Student: The target is a VOC family protein from unclassified Haladaptatus, possibly just one domain of it.

Target sequence: MIERLAFVTVYVEDQDDALDFYTNTLGFVPREDTEVAPGVRWVTVTPWAQTEVAIALEKPHDEFHGPETAARMRAQIGNATPWAYVVHDCRGTIEQLAEGNVTIRQQPAERLFGLEAVIEDLYGNPLVLVEPDEDEAE

Starting nanobody, numbered sequentially: QVQLQESGGGLVQAGGSLRLSCAASGYSLSKLNMGWYRQAPGKEREFVAAITILGIPGYADSVKGRFTISRDNAKNTVYLQMNSLKPEDTAVYYCAANNGRENPEPYWGQGTQVTVSS

Modelled complex:
């Protein structure tokens, strides 16, 4: 029986650059940074409010992952499936991120569930930001 | 090495207000994501609010609309304005900080007691 989701993965080119962006620009909290094999690091971040599911910032390595698998992982850098993240204030968040030189793929727009925006990380991977509409979520 | 010192806790009646302060030393606040956690007796420490280096705030659902986090980089201080306080807000409040990739564990303050009487 599958019990729970443990983590999701974002493939990255450089884990130090990615960690800097996700923590210092996006405000994620660094959690793990452990060497699991020579030159291979396990690096995770989470939101401040949620620790149950981590985001792994994973660098493809030919020797560790195998060359064919690493190539498929590299092909996803900049083209990842977007995950959705809850934010307190979508419009204010987008204003501050834009001032921080974050690429805004989609400005805040009204949706059935509330406001939605889309940003890009340092590689062009999309992140969906959602401000739920509390009055309509009943 | 970041050192954090909370102040402003105390006893307040339900519906009242308090403002907590967290003074940072040993590091510039402008390079820190800052947050507040709280722990009631017999419970796990829980997230309350955070503010990013870019000034983006976030809140736990239980405090949204009542609490406001802010930062004053010139004073190297973060504030938590707590309005419409409830007995359920009674806890030790801890300031926390991280400096991105340099420390996988947050730096923690010593805590300040907030008690909300009914």
């Amino acid at each position: 029986m599958i019990e729970r989701l443990a983590f999701v993965t974002v493939y990255v080119e450089d884990q130090d650059d990615a960690l800097d962006f996700y923590t210092n620009t996006l405000g994620f909290v660094p959690r793990e940074d452990t060497e699991v094999a020579p030159g291979v690091r396990w690096v995770t971040v989470t939101p401040w409010a949620q620790t149950e599911v981590a985001i792994a910032l994973e660098k493809p390595h030919d020797e560790f992952h195998g060359p064919e698998t690493a190539a498929r992982m590299r092909a996803q850098i900049g083209n990842a499936t977007p995950w959705a993240y809850v934010v307190h204030d979508c419009r204010g968040t987008i204003e501050q991120l834009a001032e921080g030189n974050v690429t805004i793929r989609q400005q805040p727009a009204e949706r059935l569930f509330g406001l939605e925006a889309v940003i890009e990380d340092l590689y062009g991977n999309p992140l969906v930001l959602v401000e739920p509409d509390e009055d309509e979520a009943e | 090495q970041v050192q954090l010192q909370e102040s402003g806790g105390g006893l307040v009646q339900a519906g009242g207000s308090l403002r907590l302060s967290c003074a940072a030393s040993g590091y510039s606040l402008s390079k820190l994501n800052m947050g507040w956690y709280r722990q009631a007796p017999g419970k796990e420490r829980e997230f309350v609010a955070a503010i990013t280096i870019l000034g983006i705030p976030g809140y736990a659902d239980s405090v949204k609309g009542r609490f406001t986090i802010s930062r004053d980089n010139a004073k190297n201080t973060v504030y938590l304005q707590m309005n419409s306080l409830k007995p359920e807000d009674t806890a030790v409040y801890y300031c926390a900080a991280n400096n991105g990739r340099e420390n996988p564990e947050p730096y923690w303050g010593q805590g300040t007691q907030v008690t909300v009487s009914s």

Tutor: All structures and binding effects here are computed, not measured, and may be mistaken.

Student: What does Gly35Phe do in the nanobody's CDR1?

Tutor: It is predicted to be strongly deleterious. Gly35 only grazes target Trp48, and with phenylalanine the model finds no reliable binding arrangement. Glycine probably leaves room that the tryptophan needs.

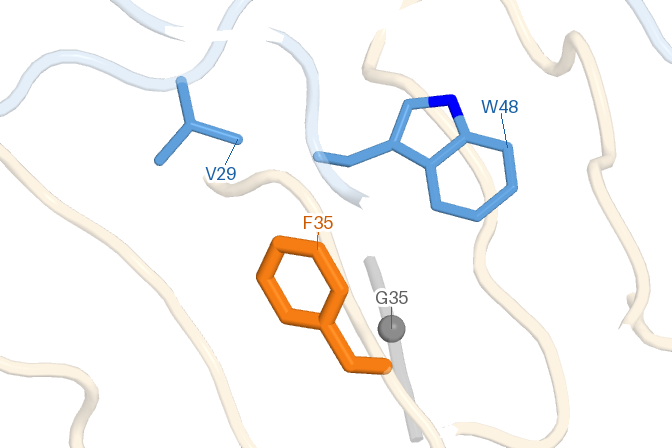
Gly35Phe near target Val29 and Trp48, with the old side chain gray, the new one orange and target residues blue. Only one of the repeated predictions is pictured each time, with dashes for its possible hydrogen bonds; the text follows the consensus of the predictions, so the two can differ.

Student: And Ala50Thr, in CDR2?

Tutor: That variant is inferior by the score. Ala50 rests against target Trp48, a loop residue. The variant's placement is uncertain, but a branched, polar side chain may fit there less well than a methyl group.

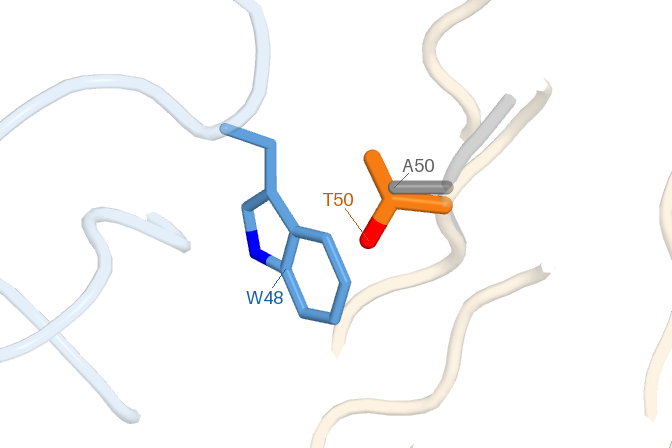
Ala50Thr beside target Trp48.

Student: What about Ile56Ser?

Tutor: By the model, it is far less likely to bind. Ile56, in CDR2, lies against Thr93, Gln96 and Leu97 on a target helix. Serine yields no dependable pose, presumably because it offers too little nonpolar surface to cover that patch.

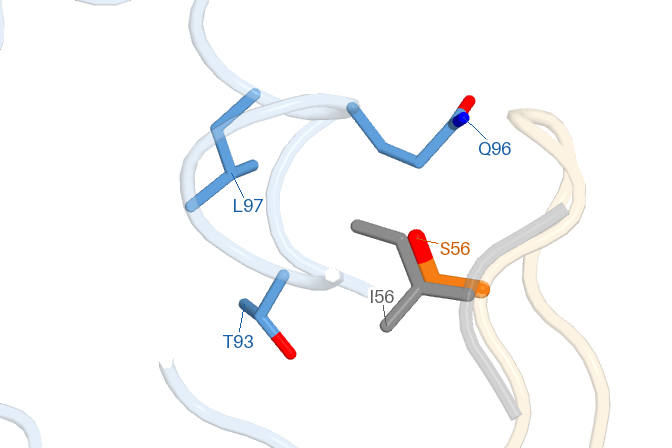
Ile56Ser overlaid on the parent's pose, with target Thr93, Gln96 and Leu97.

Student: Suppose it is Ile56Glu instead?

Tutor: This is predicted to destabilize the complex greatly, again leaving the pose unresolved. Glutamate is longer than serine but brings a charge toward target Leu97. Together, the two variants suggest that the position needs hydrophobic bulk.

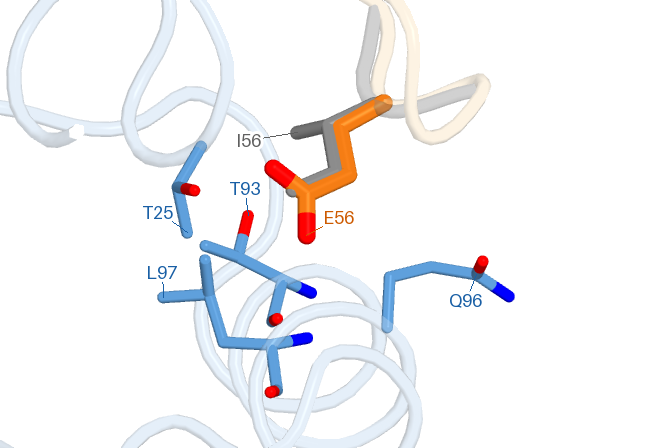
Ile56Glu overlaid on the parent's pose, with target Thr25, Thr93, Gln96 and Leu97.

Student: How does Asn33Lys fare?

Tutor: It is far inferior by the score. Asn33, in CDR1, hydrogen-bonds to the backbone of target Thr23 and touches Trp48. The variant cannot be placed reliably; long, charged lysine probably cannot reproduce that short-range fit.

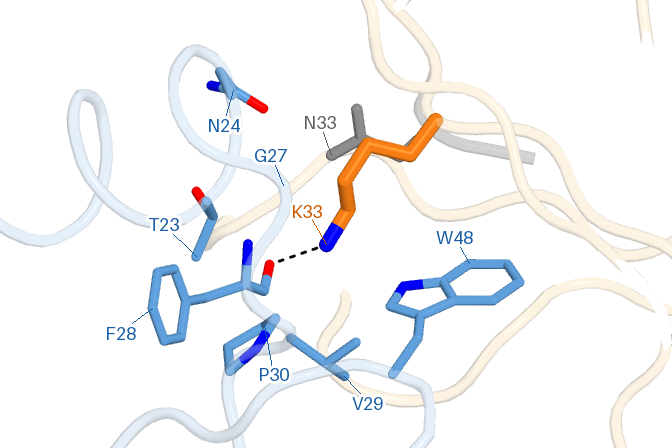
Asn33Lys among target residues including Thr23, Gly27 and Trp48.

Student: What happens with Gly58Pro?

Tutor: The predicted effect is severely deleterious. Gly58, in CDR2, merely brushes target His88, so lost contact hardly explains why the pose becomes uncertain. Proline may restrict the backbone or crowd a tight spot.

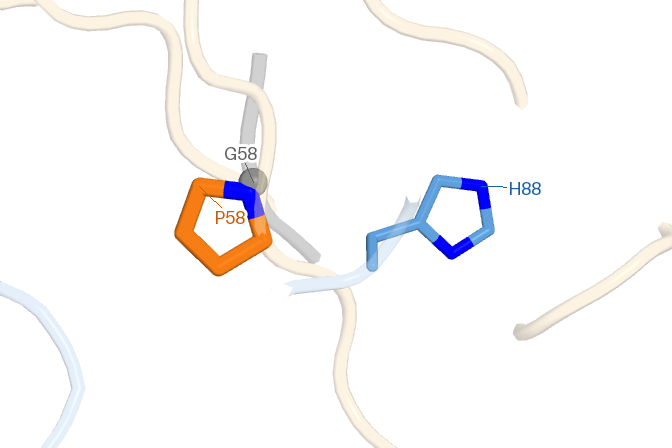
Gly58Pro near target His88.

Student: And Gly58Tyr?

Tutor: It too is much less likely to bind, by the model, which settles on no trustworthy pose. Tyrosine lacks proline's backbone constraint, so the shared problem may simply be having a side chain here.

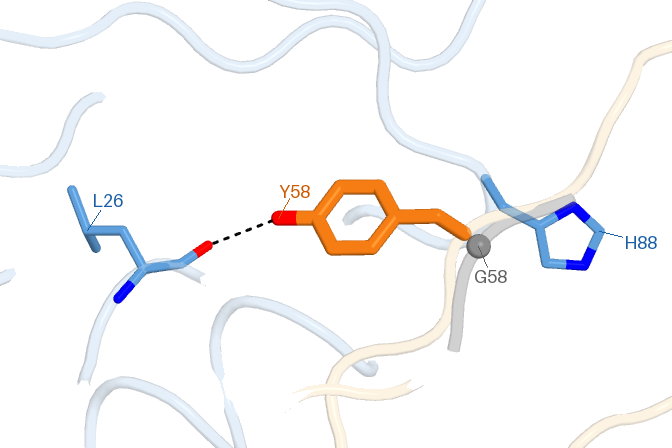
Gly58Tyr with target Leu26 and His88.

Student: What does Leu54Val do?

Tutor: A large destabilization of the complex is predicted. Leu54, in CDR2, contacts Thr25 and Gly100, on two target helices. Valine gives no convincing pose; although hydrophobic, it may be too short to span them.

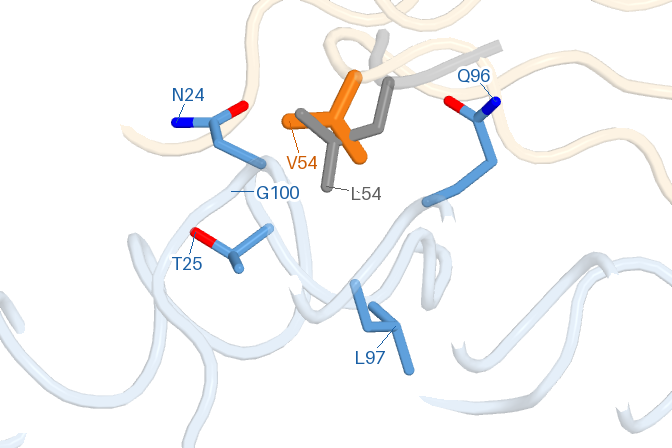
Leu54Val among target residues including Thr25, Leu97 and Gly100.

Student: Back in CDR1, what about Asn33Tyr?

Tutor: It is predicted to be highly deleterious, and its placement is unclear. Like lysine, tyrosine is larger than asparagine, which suggests that bonding to the backbone of target Thr23 calls for a compact polar group.

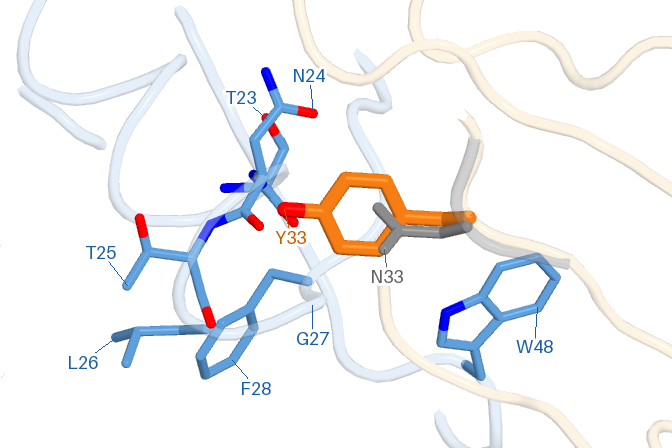
Asn33Tyr overlaid on the parent's pose, with target residues including Thr23 and Trp48.

Student: How about Leu54His?

Tutor: By the score it is greatly inferior, with no well-defined pose. A flat, polar ring is probably a poor substitute for leucine's nonpolar tip between target Thr25 and Gly100.

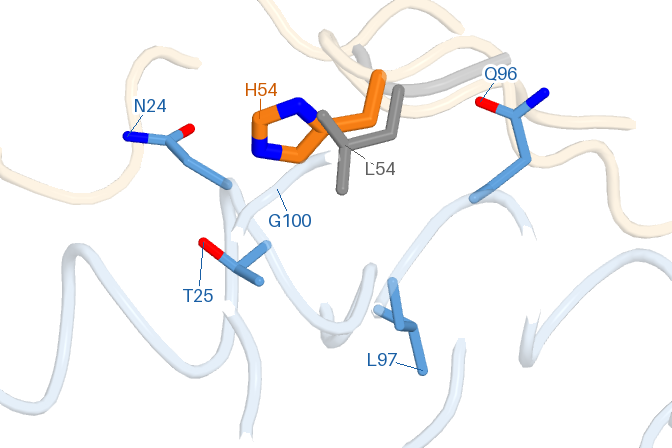
Leu54His among target residues including Thr25, Leu97 and Gly100.

Student: What is the effect of Pro106Leu, in CDR3?

Tutor: It is predicted to be beneficial, and this variant becomes the parent. Pro106 has no consistent contact with the target, whereas leucine reaches Val29, on a strand, and Trp48. The gain plausibly comes from burying these hydrophobic surfaces.

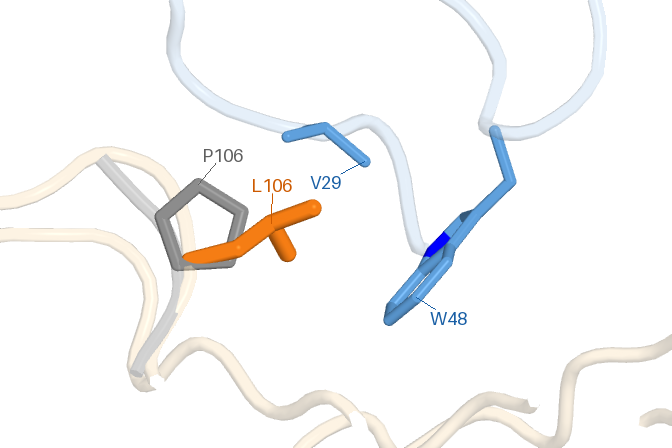
Pro106Leu with target Val29 and Trp48.

Student: On that parent, what does Asn98His do?

Tutor: It is predicted to be about neutral, so the parent stays. Asn98, in CDR3, touches target Pro30. Histidine keeps that contact, adds Val29 and Trp48, and hydrogen-bonds to the backbone of Phe28. However, the nanobody's Asn33 loses its contact with Trp48, so gains and losses may cancel.

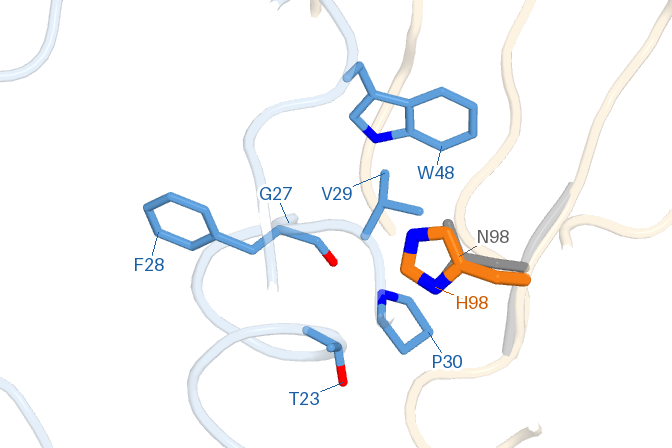
Asn98His among target residues including Phe28, Val29, Pro30 and Trp48.

Student: And its neighbor, Asn99Tyr?

Tutor: The model makes this variant less likely to bind. Either side chain only skims target Asn24. Elsewhere, nanobody Asn98 gains contact with target Trp48, but framework Tyr37 loses its hydrogen bond to that residue's backbone, and Leu106 loses touch with target Val29. The cost seems to be indirect.

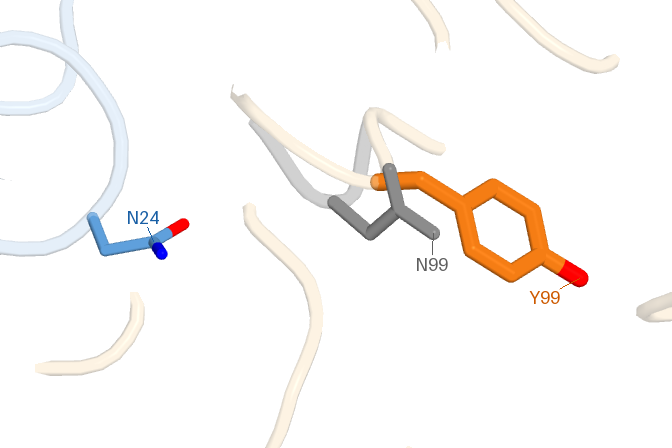
Asn99Tyr near target Asn24.

Student: What about Ile53Phe, in CDR2?

Tutor: It is predicted to destabilize the complex severely. Ile53 sits against Asn24 on a target helix, and phenylalanine leaves the docking uncertain. Both are hydrophobic, so the ring's size or shape is the likelier difficulty.

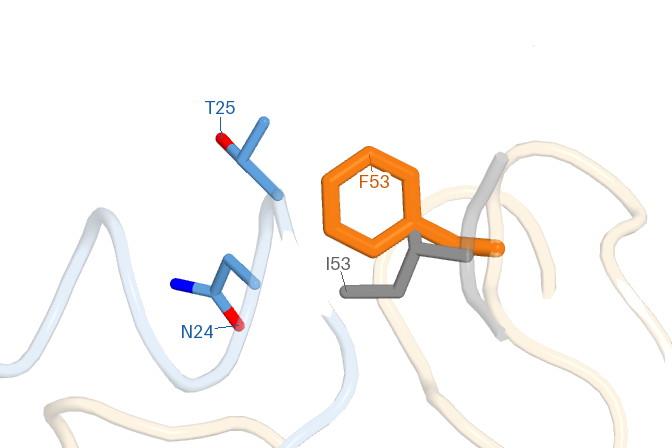
Ile53Phe with target Asn24 and Thr25.

Student: How does Gly58Leu compare with the parent?

Tutor: It is far inferior by the score and lacks a credible pose. Three quite different replacements now behave alike near target His88, suggesting that glycine's small size or backbone freedom matters more than its faint contact.

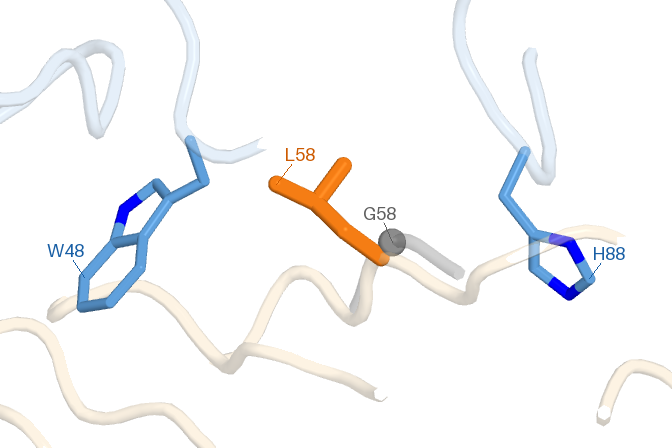
Gly58Leu with target Trp48 and His88.

Student: And Leu54Gln?

Tutor: The prediction is strongly deleterious. In the current parent, Leu54 contacts target Thr25, Leu97 and Gly100. Glutamine keeps Thr25 and hydrogen-bonds to the backbone of Asn24, but gives up the other two, while nanobody Thr52 loses target Gly27. Taken with valine and histidine, this suggests that both reach and hydrophobicity matter, and that a new hydrogen bond cannot replace them.

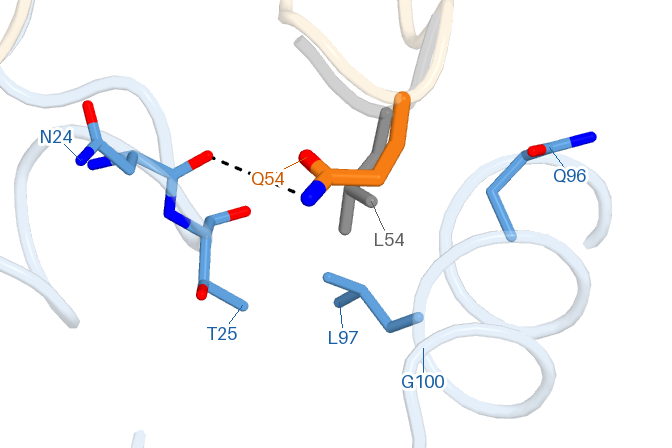
Leu54Gln among target residues including Asn24, Thr25, Leu97 and Gly100.

Student: What does Glu105Asp do in CDR3?

Tutor: It is superior by the score and joins Pro106Leu in the parent. Glu105 has only marginal contact with target Pro30. Asp105 forms a salt bridge with target Arg31, and its backbone hydrogen-bonds to that of Pro30. The charge is unchanged, so the shorter side chain probably positions it better against this strand.

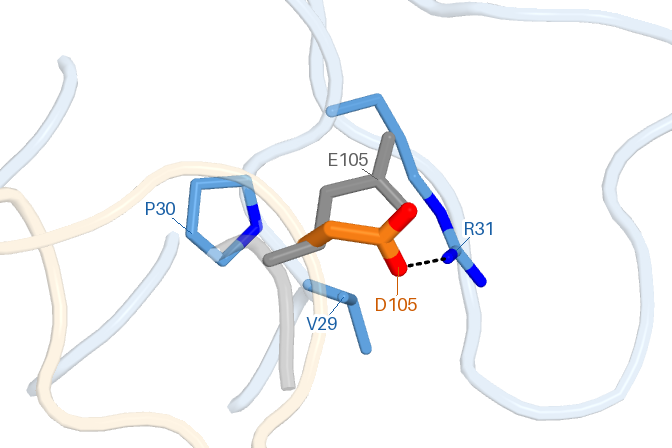
Glu105Asp with target Val29, Pro30 and Arg31.

Student: And Glu102Val, in the same loop?

Tutor: It is predicted to stabilize the complex, and it is carried forward. Glu102 makes no lasting target contact, while valine lies along the strand at Pro30, Arg31, Glu32 and Asp33. Removing a negative charge may let the loop approach those two acidic residues. Nanobody Asp105 loses its backbone hydrogen bond to Pro30 but keeps the salt bridge.

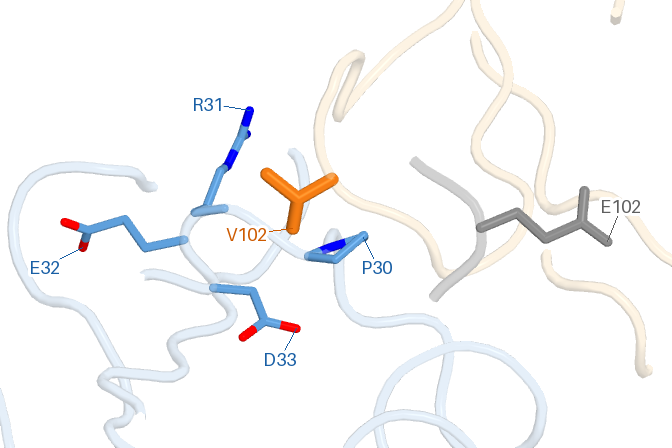
Glu102Val with target Pro30, Arg31, Glu32 and Asp33, the earlier nanobody overlaid on the new pose.

Student: Which design is best overall?

Tutor: The one combining Pro106Leu, Glu105Asp and Glu102Val. It is far superior to the starting nanobody by the score, and its interface is modelled with confidence.

Its sequence: QVQLQESGGGLVQAGGSLRLSCAASGYSLSKLNMGWYRQAPGKEREFVAAITILGIPGYADSVKGRFTISRDNAKNTVYLQMNSLKPEDTAVYYCAANNGRVNPDLYWGQGTQVTVSS

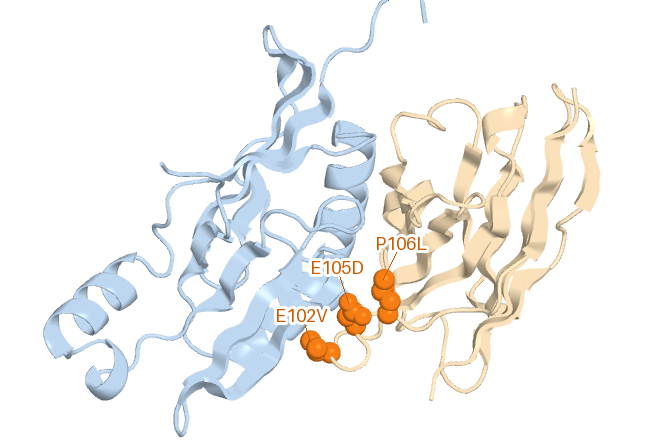
The whole final complex, with the target pale blue, the nanobody pale orange and the changed side chains as orange spheres.

Student: So what does this target want from a binder?

Tutor: The predictions favor a close fit around target Trp48. On the nanobody, that means small Gly35 and Ala50, aromatic Tyr37 and Phe47 from the framework, and compact Asn33, which also bonds to the backbone of target Thr23. Against the target's helices, they favor aliphatic side chains of the right shape at Ile53, Leu54 and Ile56, with glycine kept at nanobody position 58.

Along the target strand from Val29 to Asp33, they favor hydrophobic Val102 and Leu106 in CDR3, plus a short acidic Asp105 facing target Arg31. They argue against added bulk at nanobody positions 33, 35, 50, 53 and 58, polar or shortened side chains at 54 and 56, and mutations such as Asn99Tyr that appear to unsettle existing contacts.